An antibody Fv against a bacterial biotin carboxyl carrier protein

A lone tryptophan, the only one in the target's sequence, marks a binding site made of short strands and acid-rich loops. The target is the biotin carboxyl carrier protein subunit of a bacterial acetyl-CoA carboxylase, and the binder is an antibody Fv. All structures and binding changes here come from computer prediction, not from laboratory measurement.

Target sequence: MAENINADMAANVWKILVSPGDVVEEDDTLLILEAMKMEIPVTAEDGGKVLEILVAEGESVAPGQPLFSFESE

Starting Fv: VH: EVQLVESGGGLVQPGRSLRLSCAASGFKIRRHIMHWVRQAPGKGLEWVSGISLGLERTDYADSVKGRFTISRDNAKNSLYLQMNSLRAEDTALYYCAKGFFKRKAKATALDYWGQGTLVTVSS VL: DIQMTQSPSSLSASVGDRVTITCRASQSVGNNLNWFQHKPGKAPKLLIYGATYLYSGVPSRFSGSGSGTDFTLTISSLQPEDFATYYCQQSGIYLPDTFGQGTKLEIK

Predicted structure:
Amino acid sequence: MAENINADMAANVWKILVSPGDVVEEDDTLLILEAMKMEIPVTAEDGGKVLEILVAEGESVAPGQPLFSFESE
Amino acid sequence: EVQLVESGGGLVQPGRSLRLSCAASGFKIRRHIMHWVRQAPGKGLEWVSGISLGLERTDYADSVKGRFTISRDNAKNSLYLQMNSLRAEDTALYYCAKGFFKRKAKATALDYWGQGTLVTVSS
Amino acid sequence: DIQMTQSPSSLSASVGDRVTITCRASQSVGNNLNWFQHKPGKAPKLLIYGATYLYSGVPSRFSGSGSGTDFTLTISSLQPEDFATYYCQQSGIYLPDTFGQGTKLEIK
Repeated sequence: MAENINADMAANVWKILVSPGDVVEEDDTLLILEAMKMEIPVTAEDGGKVLEILVAEGESVAPGQPLFSFESE
Repeated sequence: EVQLVESGGGLVQPGRSLRLSCAASGFKIRRHIMHWVRQAPGKGLEWVSGISLGLERTDYADSVKGRFTISRDNAKNSLYLQMNSLRAEDTALYYCAKGFFKRKAKATALDYWGQGTLVTVSS
Repeated sequence: DIQMTQSPSSLSASVGDRVTITCRASQSVGNNLNWFQHKPGKAPKLLIYGATYLYSGVPSRFSGSGSGTDFTLTISSLQPEDFATYYCQQSGIYLPDTFGQGTKLEIK
């Protein structure tokens, strides 16, 4: 099942730690958001595969904005 | 299977240097905050150092600041602790530990630890 | 640095007892509080993270409570394998971390 992983809040995309096609484990950090000087890790809830990365480093994102499409195992 | 294997411990004289290594398998070290924690004989656990993912921030316990340096090599999937100007009070079992962040709980912890490598600083 | 103080430093208990260990932070840590079990010759094991969340594979007799500065680890019915030293730890994505001094739980 492919689903999007979305931003929980308004933030800047600080660092993307994965590439399309990467296989990740549960609790891996996929990307780090920055808001109000806080780092906010976006982690995998389950193991799976990153399909597409829908944002770029330095981009501002809104609450609910898709960050990745992701296929969980 | 997640595994962390520390190495590089041994007996050294005060004032000398030692480099600890931690080989990780079953996960990518670049995707986790990583830590060194030690336990001196008869004492409790003491956090020594950590390396963050975001800004590549490192930090140290006050007792080791300026003497110890944490680093990682993502290609080798390994964490290091360079220990300079060693003192008798640095004698301890040194653990490498993997951090994780749980989005639901908004919390971080150290879920996997190695078995430790013993450092003895004695003349 | 944030200081973590555990109480008691040691205790004796019998199999089947309910055991309570407390941890106090020198300033608020929110829910950034973990509990570990440590046996000699073994690596420490995570029991509770985020003050109240049971780590995967940890028996349900372990529970955590509290927030801010005062936290409690409870073992509802002590088992033979639970004799160990227990540590609280404040930990967040911002370093540094700090451990409590430990609580040694011994068989009566």

Binder residues carry the prefix VH or VL and are numbered sequentially along each chain, not by an antibody scheme. Each variant is made from, and compared with, the best design so far, called the reference.

In the starting model, CDR-H1 lies along target D22, D28 and T29, while CDR-H2 meets target W14, I32 and E39. CDR-H3 spans target D27, P41, T43 and D8, and CDR-L3 sits over target M38, E39 and P41.

Variant 1. According to the structural model, VL I93->S decreases binding to the target. The isoleucine, in CDR-L3, rests against target E39 and P41, whereas the serine variant cannot be placed reliably on the target. A small polar side chain probably leaves too little surface to cover the proline ring. The starting design remains the reference.

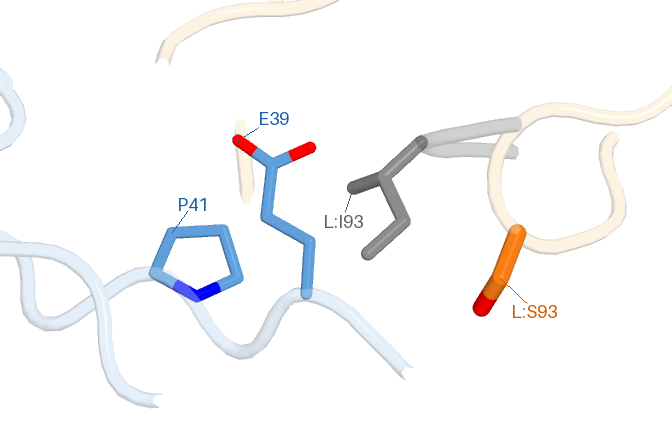
VL I93->S beside target E39 and P41, with the old side chain in gray, the new one in orange and target residues in blue. Only one of the repeated predictions is pictured each time, with dashes for its possible hydrogen bonds; some don't hold up in repeat predictions, and the text doesn't count them.

Variant 2. After VH F100->L, the binder is predicted to hold the target about as tightly as the reference does. Both side chains lean on target D27 from CDR-H3, although nearby VH R103 loses its contact with target T43. An aromatic ring seems unnecessary beside this aspartate. The edit is not kept.

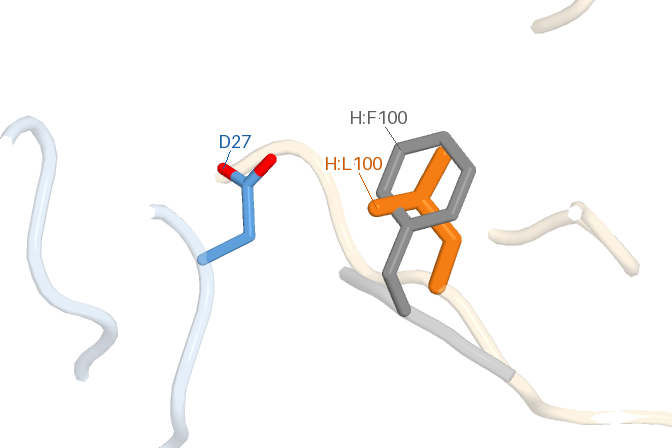
VH F100->L with target D27.

Variant 3. With VH R31->L, the modelled binder holds the target more firmly. The CDR-H1 arginine forms salt bridges with target D22 and D28 and a hydrogen bond to the backbone of target V23. Leucine gives these up, but keeps the contact with D28 and the main-chain hydrogen bonds to target T29, and it reaches target L17. VH K28 takes over the bond to the V23 backbone. Exposed salt bridges compete with water and often yield little, so covering the nonpolar L17 may be the better use of this position. This variant becomes the reference.

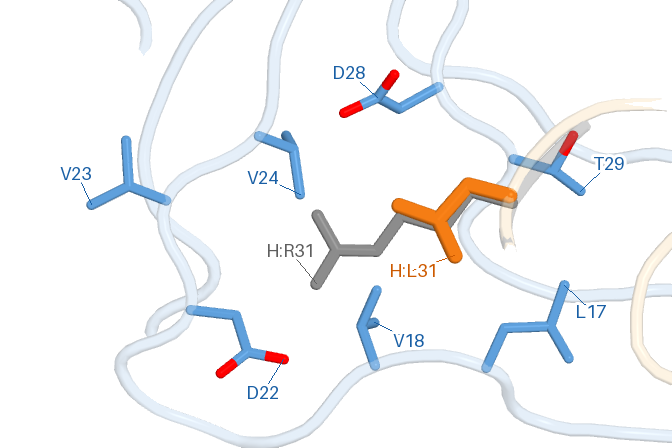
VH R31->L among target L17, V18, D22, V23, V24, D28 and T29.

Variant 4. Should the binder carry VH K104->R, its affinity is expected to hold steady. Lysine and arginine both only graze target E45 from CDR-H3, so the swap preserves the charge without making a salt bridge. Elsewhere, VH L55 settles against target W14, to no evident benefit. The edit is not kept.

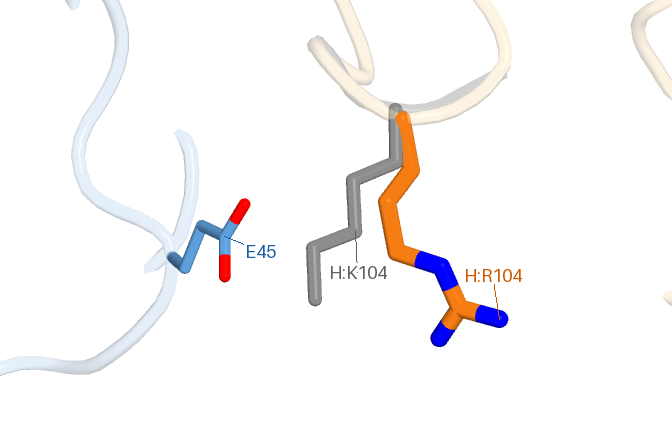
VH K104->R with target E45.

Variant 5. With VH G54->V, VH E56->D and VL S91->A in place, predicted binding falls. The CDR-H2 glycine only brushes target L17, while valine lies against target W14, I32 and E39. The other two positions have no lasting contact before or after. Added contact evidently does not guarantee a gain. A branched residue may strain a loop that suits glycine, but the three edits cannot be separated here. None is kept.

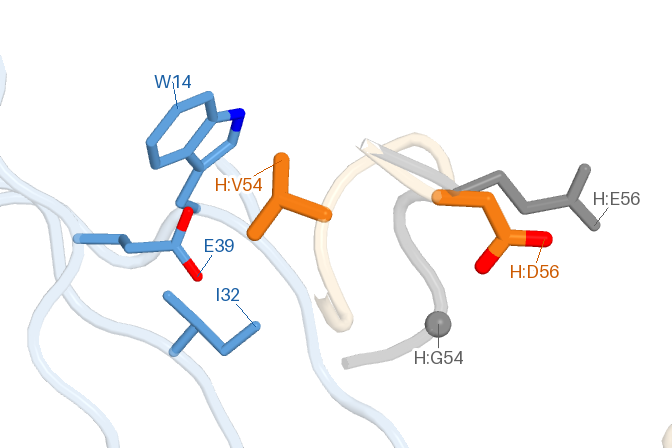
VH G54->V and VH E56->D with target W14, I32 and E39, the old binder laid onto the new pose.

Variant 6. According to the model, VH L31->N, VH F101->Y and VL Y94->L together decrease binding sharply. No dependable pose emerges, so only the old contacts are known. In the reference, VH L31 covers target L17, VH F101 lies on target P41 and T43, and VL Y94 lies on target M38 and E39 while hydrogen bonding to the E39 backbone. The edits disturb three loops at once, and none can be singled out. The reference stays.

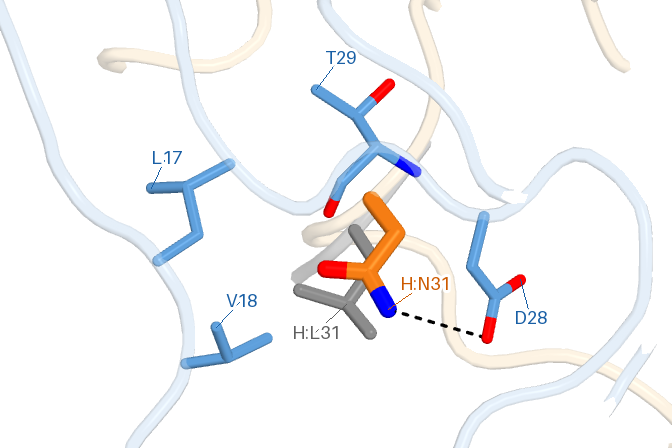
VH L31->N with target L17, V18, D28 and T29.

Variant 7. After VH L55->K, the binder is predicted to hold the target more loosely than the reference does. The leucine has no persistent contact in this reference, whereas lysine lies against target W14, and VH R30 gains a salt bridge with target D22. These contacts do not explain the loss, though a positive charge near target K15 may be unwelcome. Leucine is retained.

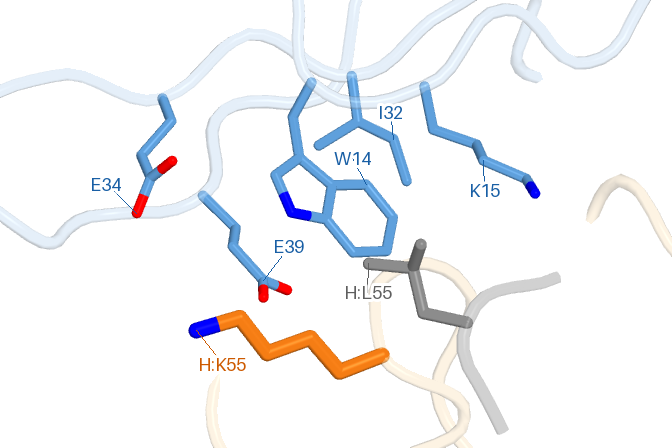
VH L55->K with target W14, K15, I32, E34 and E39.

Variant 8. With VH E56->D alone, the modelled binder holds the target just as firmly. Neither acid engages the target from this CDR-H2 position, although neighbouring VH L55 comes to rest on target W14. The loss in variant 5 therefore more likely involves its other edits. The reference is unchanged.

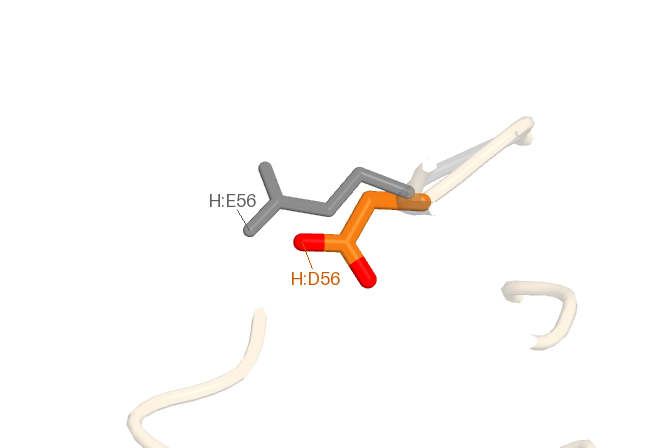
VH E56->D, with no target residue close enough to be drawn.

Variant 9. Should the binder carry VH L31->R, VH G54->T and VL Y94->N, its affinity is expected to fall. Arginine restores the salt bridges with target D22 and D28 but leaves target L17, and VH K28 loses its bond to the target V23 backbone. Threonine touches target W14 and hydrogen bonds to target E39, and VH K104 moves against target E45. Asparagine only skims target M38 and E39, without the tyrosine's hydrogen bond. Undoing variant 3 plausibly contributes, though the other edits may too. None is kept.

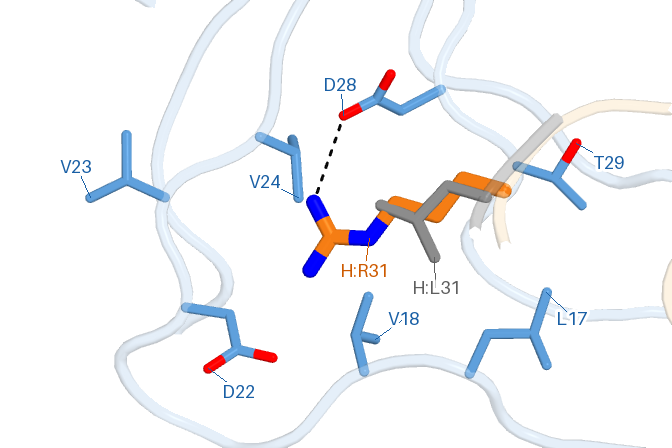
VH L31->R among target L17, V18, D22, V23, V24, D28 and T29.

Variant 10. With VH G54->N, VH F100->H and VH F101->Y in place, predicted binding falls steeply. The model finds no convincing pose. All three edits add polar groups: near target L17, against target D27, and over target P41 and T43, respectively. VH F101->Y is shared with variant 6, which casts suspicion on the added hydroxyl without isolating it. The reference stays.

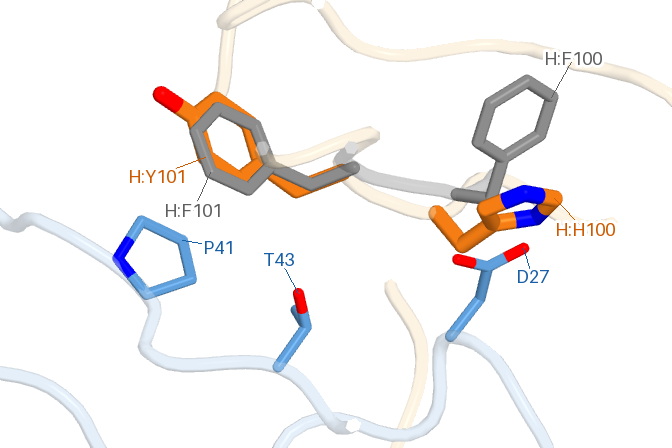
VH F101->Y and VH F100->H with target D27, P41 and T43.

Variant 11. According to the model, VH L53->I, VH A105->I and VL Y94->S leave binding essentially unaffected. In CDR-H2, isoleucine keeps the leucine's contacts with target T29 and I32 and trades target P41 for L17. VH position 105 stays clear of the target. Serine only grazes target M38 and loses the tyrosine's hold on target E39, and the salt bridge from VH R57 to E39 also disappears. Either these E39 contacts matter little or another edit offsets their loss. The edits are not kept.

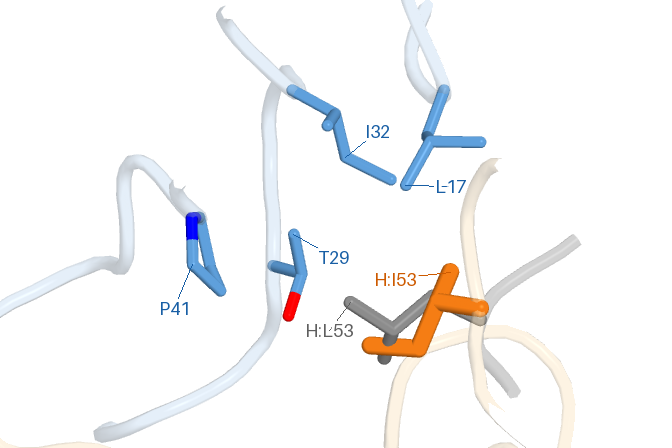
VH L53->I with target L17, T29, I32 and P41.

Variant 12. After VH L53->Y, the binder is predicted to hold the target about as tightly as the reference does. Tyrosine retains the contacts with target T29, I32 and P41 and extends to target L17. VH R30 also pairs with target D22, and VH L55 meets target W14. This largely nonpolar patch appears to accept several side-chain shapes without rewarding extra size. Leucine stays.

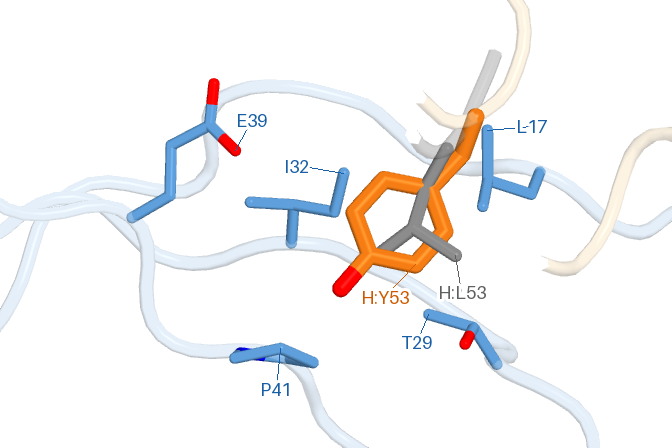
VH L53->Y with target L17, T29, I32, E39 and P41.

Variant 13. With VH K28->H, VH E56->D and VH F100->A, the modelled binder holds the target more firmly. The CDR-H1 lysine hydrogen bonds to the target V23 backbone. Histidine instead lies against target V24 and bonds to target D28 through both side chain and main chain. Alanine still touches target D27, and the new aspartate stays out of contact. Around them, VH R30 pairs with target D22, VH H32 presses on target D28 and VH L55 meets target W14. VH K102 loses its salt bridge with target E26, and VL Y94 leaves target M38.

A closer fit of CDR-H1 around target D28 is a plausible explanation, especially since VH E56->D alone is neutral in variant 8. However, neither the histidine nor the alanine is tested alone. All three edits pass into the new reference.

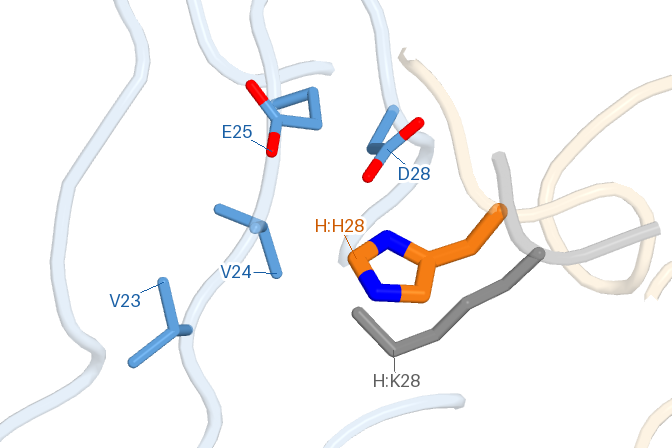
VH K28->H with target V23, V24, E25 and D28.

Variant 14. Should the binder carry VH G54->V, VH F101->Y and VH A107->V, its affinity is expected to fall a long way. VH V54 turns glancing contacts with target W14, K15 and I32 into close ones. Tyrosine reproduces the phenylalanine's contacts with target P41 and T43, and VH position 107, in CDR-H3, remains off the target. VH S52 gains a hydrogen bond to target E39, and VH R103 touches target V42. Meanwhile, VH H28 loses its contact with target V24 and its side-chain bond to target D28, and VH R30 parts from target D22. The loosened CDR-H1 may matter more than the gains. No edit is kept.

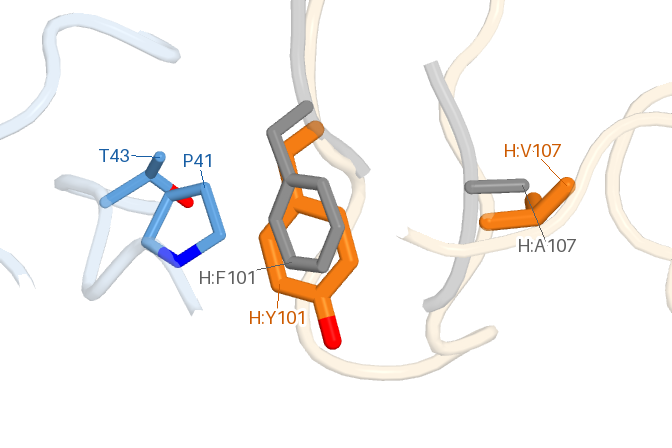
VH F101->Y and VH A107->V with target P41 and T43.

Variant 15. With VH L31->M in place, predicted binding falls. Methionine preserves the main-chain bonds to target T29 and lies against target V24, D28 and T29, but no longer covers target L17. VH H28 loses its own contact with V24, while VH L53 gains target P41. Being nonpolar seems insufficient here: as with arginine, the poorer side chain is one that misses L17. Leucine is retained.

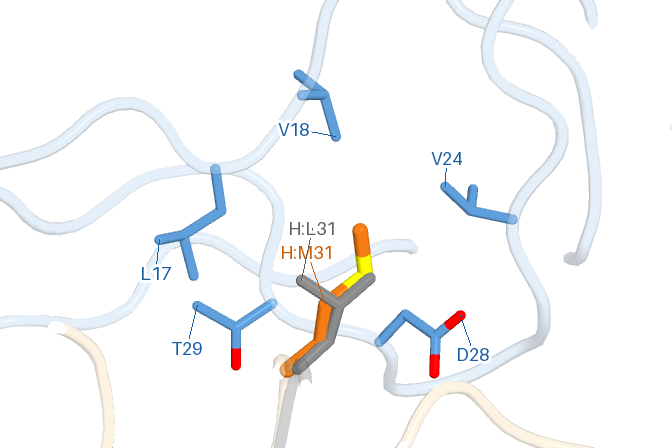
VH L31->M with target L17, V18, V24, D28 and T29.

Variant 16. According to the model, VL I93->L decreases binding. Both isomers touch target E39 and P41, so the contacts do not account for the difference. With serine also worse in variant 1, this position may depend on isoleucine's particular branched shape. The reference is unchanged.

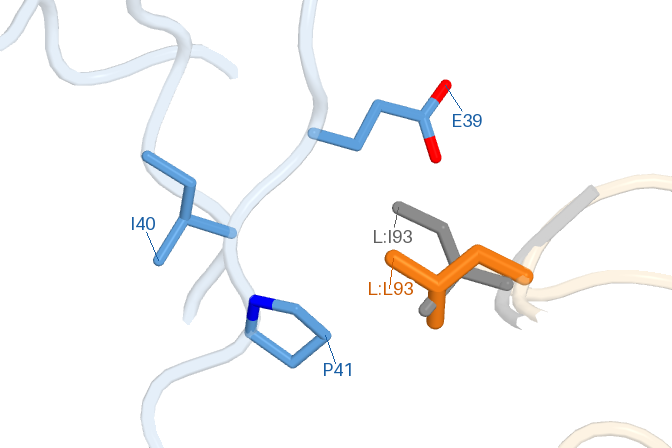
VL I93->L with target E39, I40 and P41.

Variant 17. After VH A107->V alone, the binder is predicted to hold the target far more loosely than the reference does. Neither residue makes lasting contact with the target. Yet VH H28 again loses target V24 and its side-chain bond to target D28, and VH H32 no longer presses on D28, although VH L53 gains target L17. The bulkier residue probably acts indirectly, perhaps by shifting CDR-H3 and the adjacent CDR-H1. This edit could by itself account for variant 14, so that result says little about its other two edits. Alanine stays.

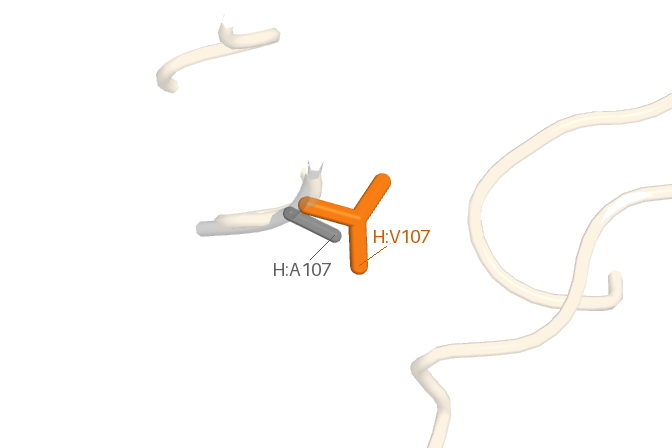
VH A107->V, with no target residue near enough to be drawn.

The best design overall is variant 13, which differs from the start by VH K28->H, R31->L, E56->D and F100->A. It is predicted to bind far better than the starting Fv, and its interface is modelled with confidence.

Final Fv: VH: EVQLVESGGGLVQPGRSLRLSCAASGFHIRLHIMHWVRQAPGKGLEWVSGISLGLDRTDYADSVKGRFTISRDNAKNSLYLQMNSLRAEDTALYYCAKGAFKRKAKATALDYWGQGTLVTVSS VL: DIQMTQSPSSLSASVGDRVTITCRASQSVGNNLNWFQHKPGKAPKLLIYGATYLYSGVPSRFSGSGSGTDFTLTISSLQPEDFATYYCQQSGIYLPDTFGQGTKLEIK

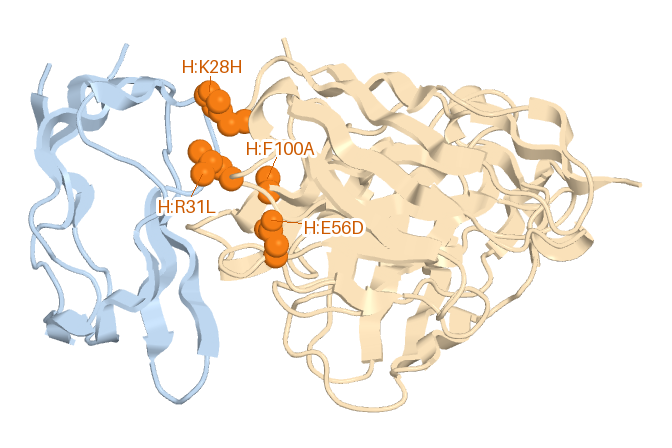
The whole final complex, with the target in pale blue, the binder in pale orange and the side chains that differ from the start as orange spheres.

The predictions favor a CDR-H1 fitted closely to target L17, V24, D28 and T29. Leucine at VH 31 covers L17 and pairs its main chain with T29, and it does better than arginine or methionine. Histidines at VH 28 and 32 hydrogen bond to D28, although their separate contributions are untested. Positive side chains meet the surrounding acids in the final model: VH R30 at target D22, VH R57 at E39, VH K102 at D27 and VH R103 at D8. VH D111 remains close to target D27, a possible repulsion that no variant addresses.

Over target P41, the predictions favor isoleucine at VL 93. Phenylalanine is the cautious choice at VH 101, since tyrosine appears only in much poorer variants, though never alone. The same caution applies to glycine at VH 54, while VH 55, beside target W14, does better with leucine than lysine. VH 53 accepts different largely nonpolar side chains, and VH 100 needs no ring.

The models argue against valine in place of the small alanine at VH 107, even though it lies off the target. They also caution against choosing a side chain merely because it adds contacts or a salt bridge with this acidic surface.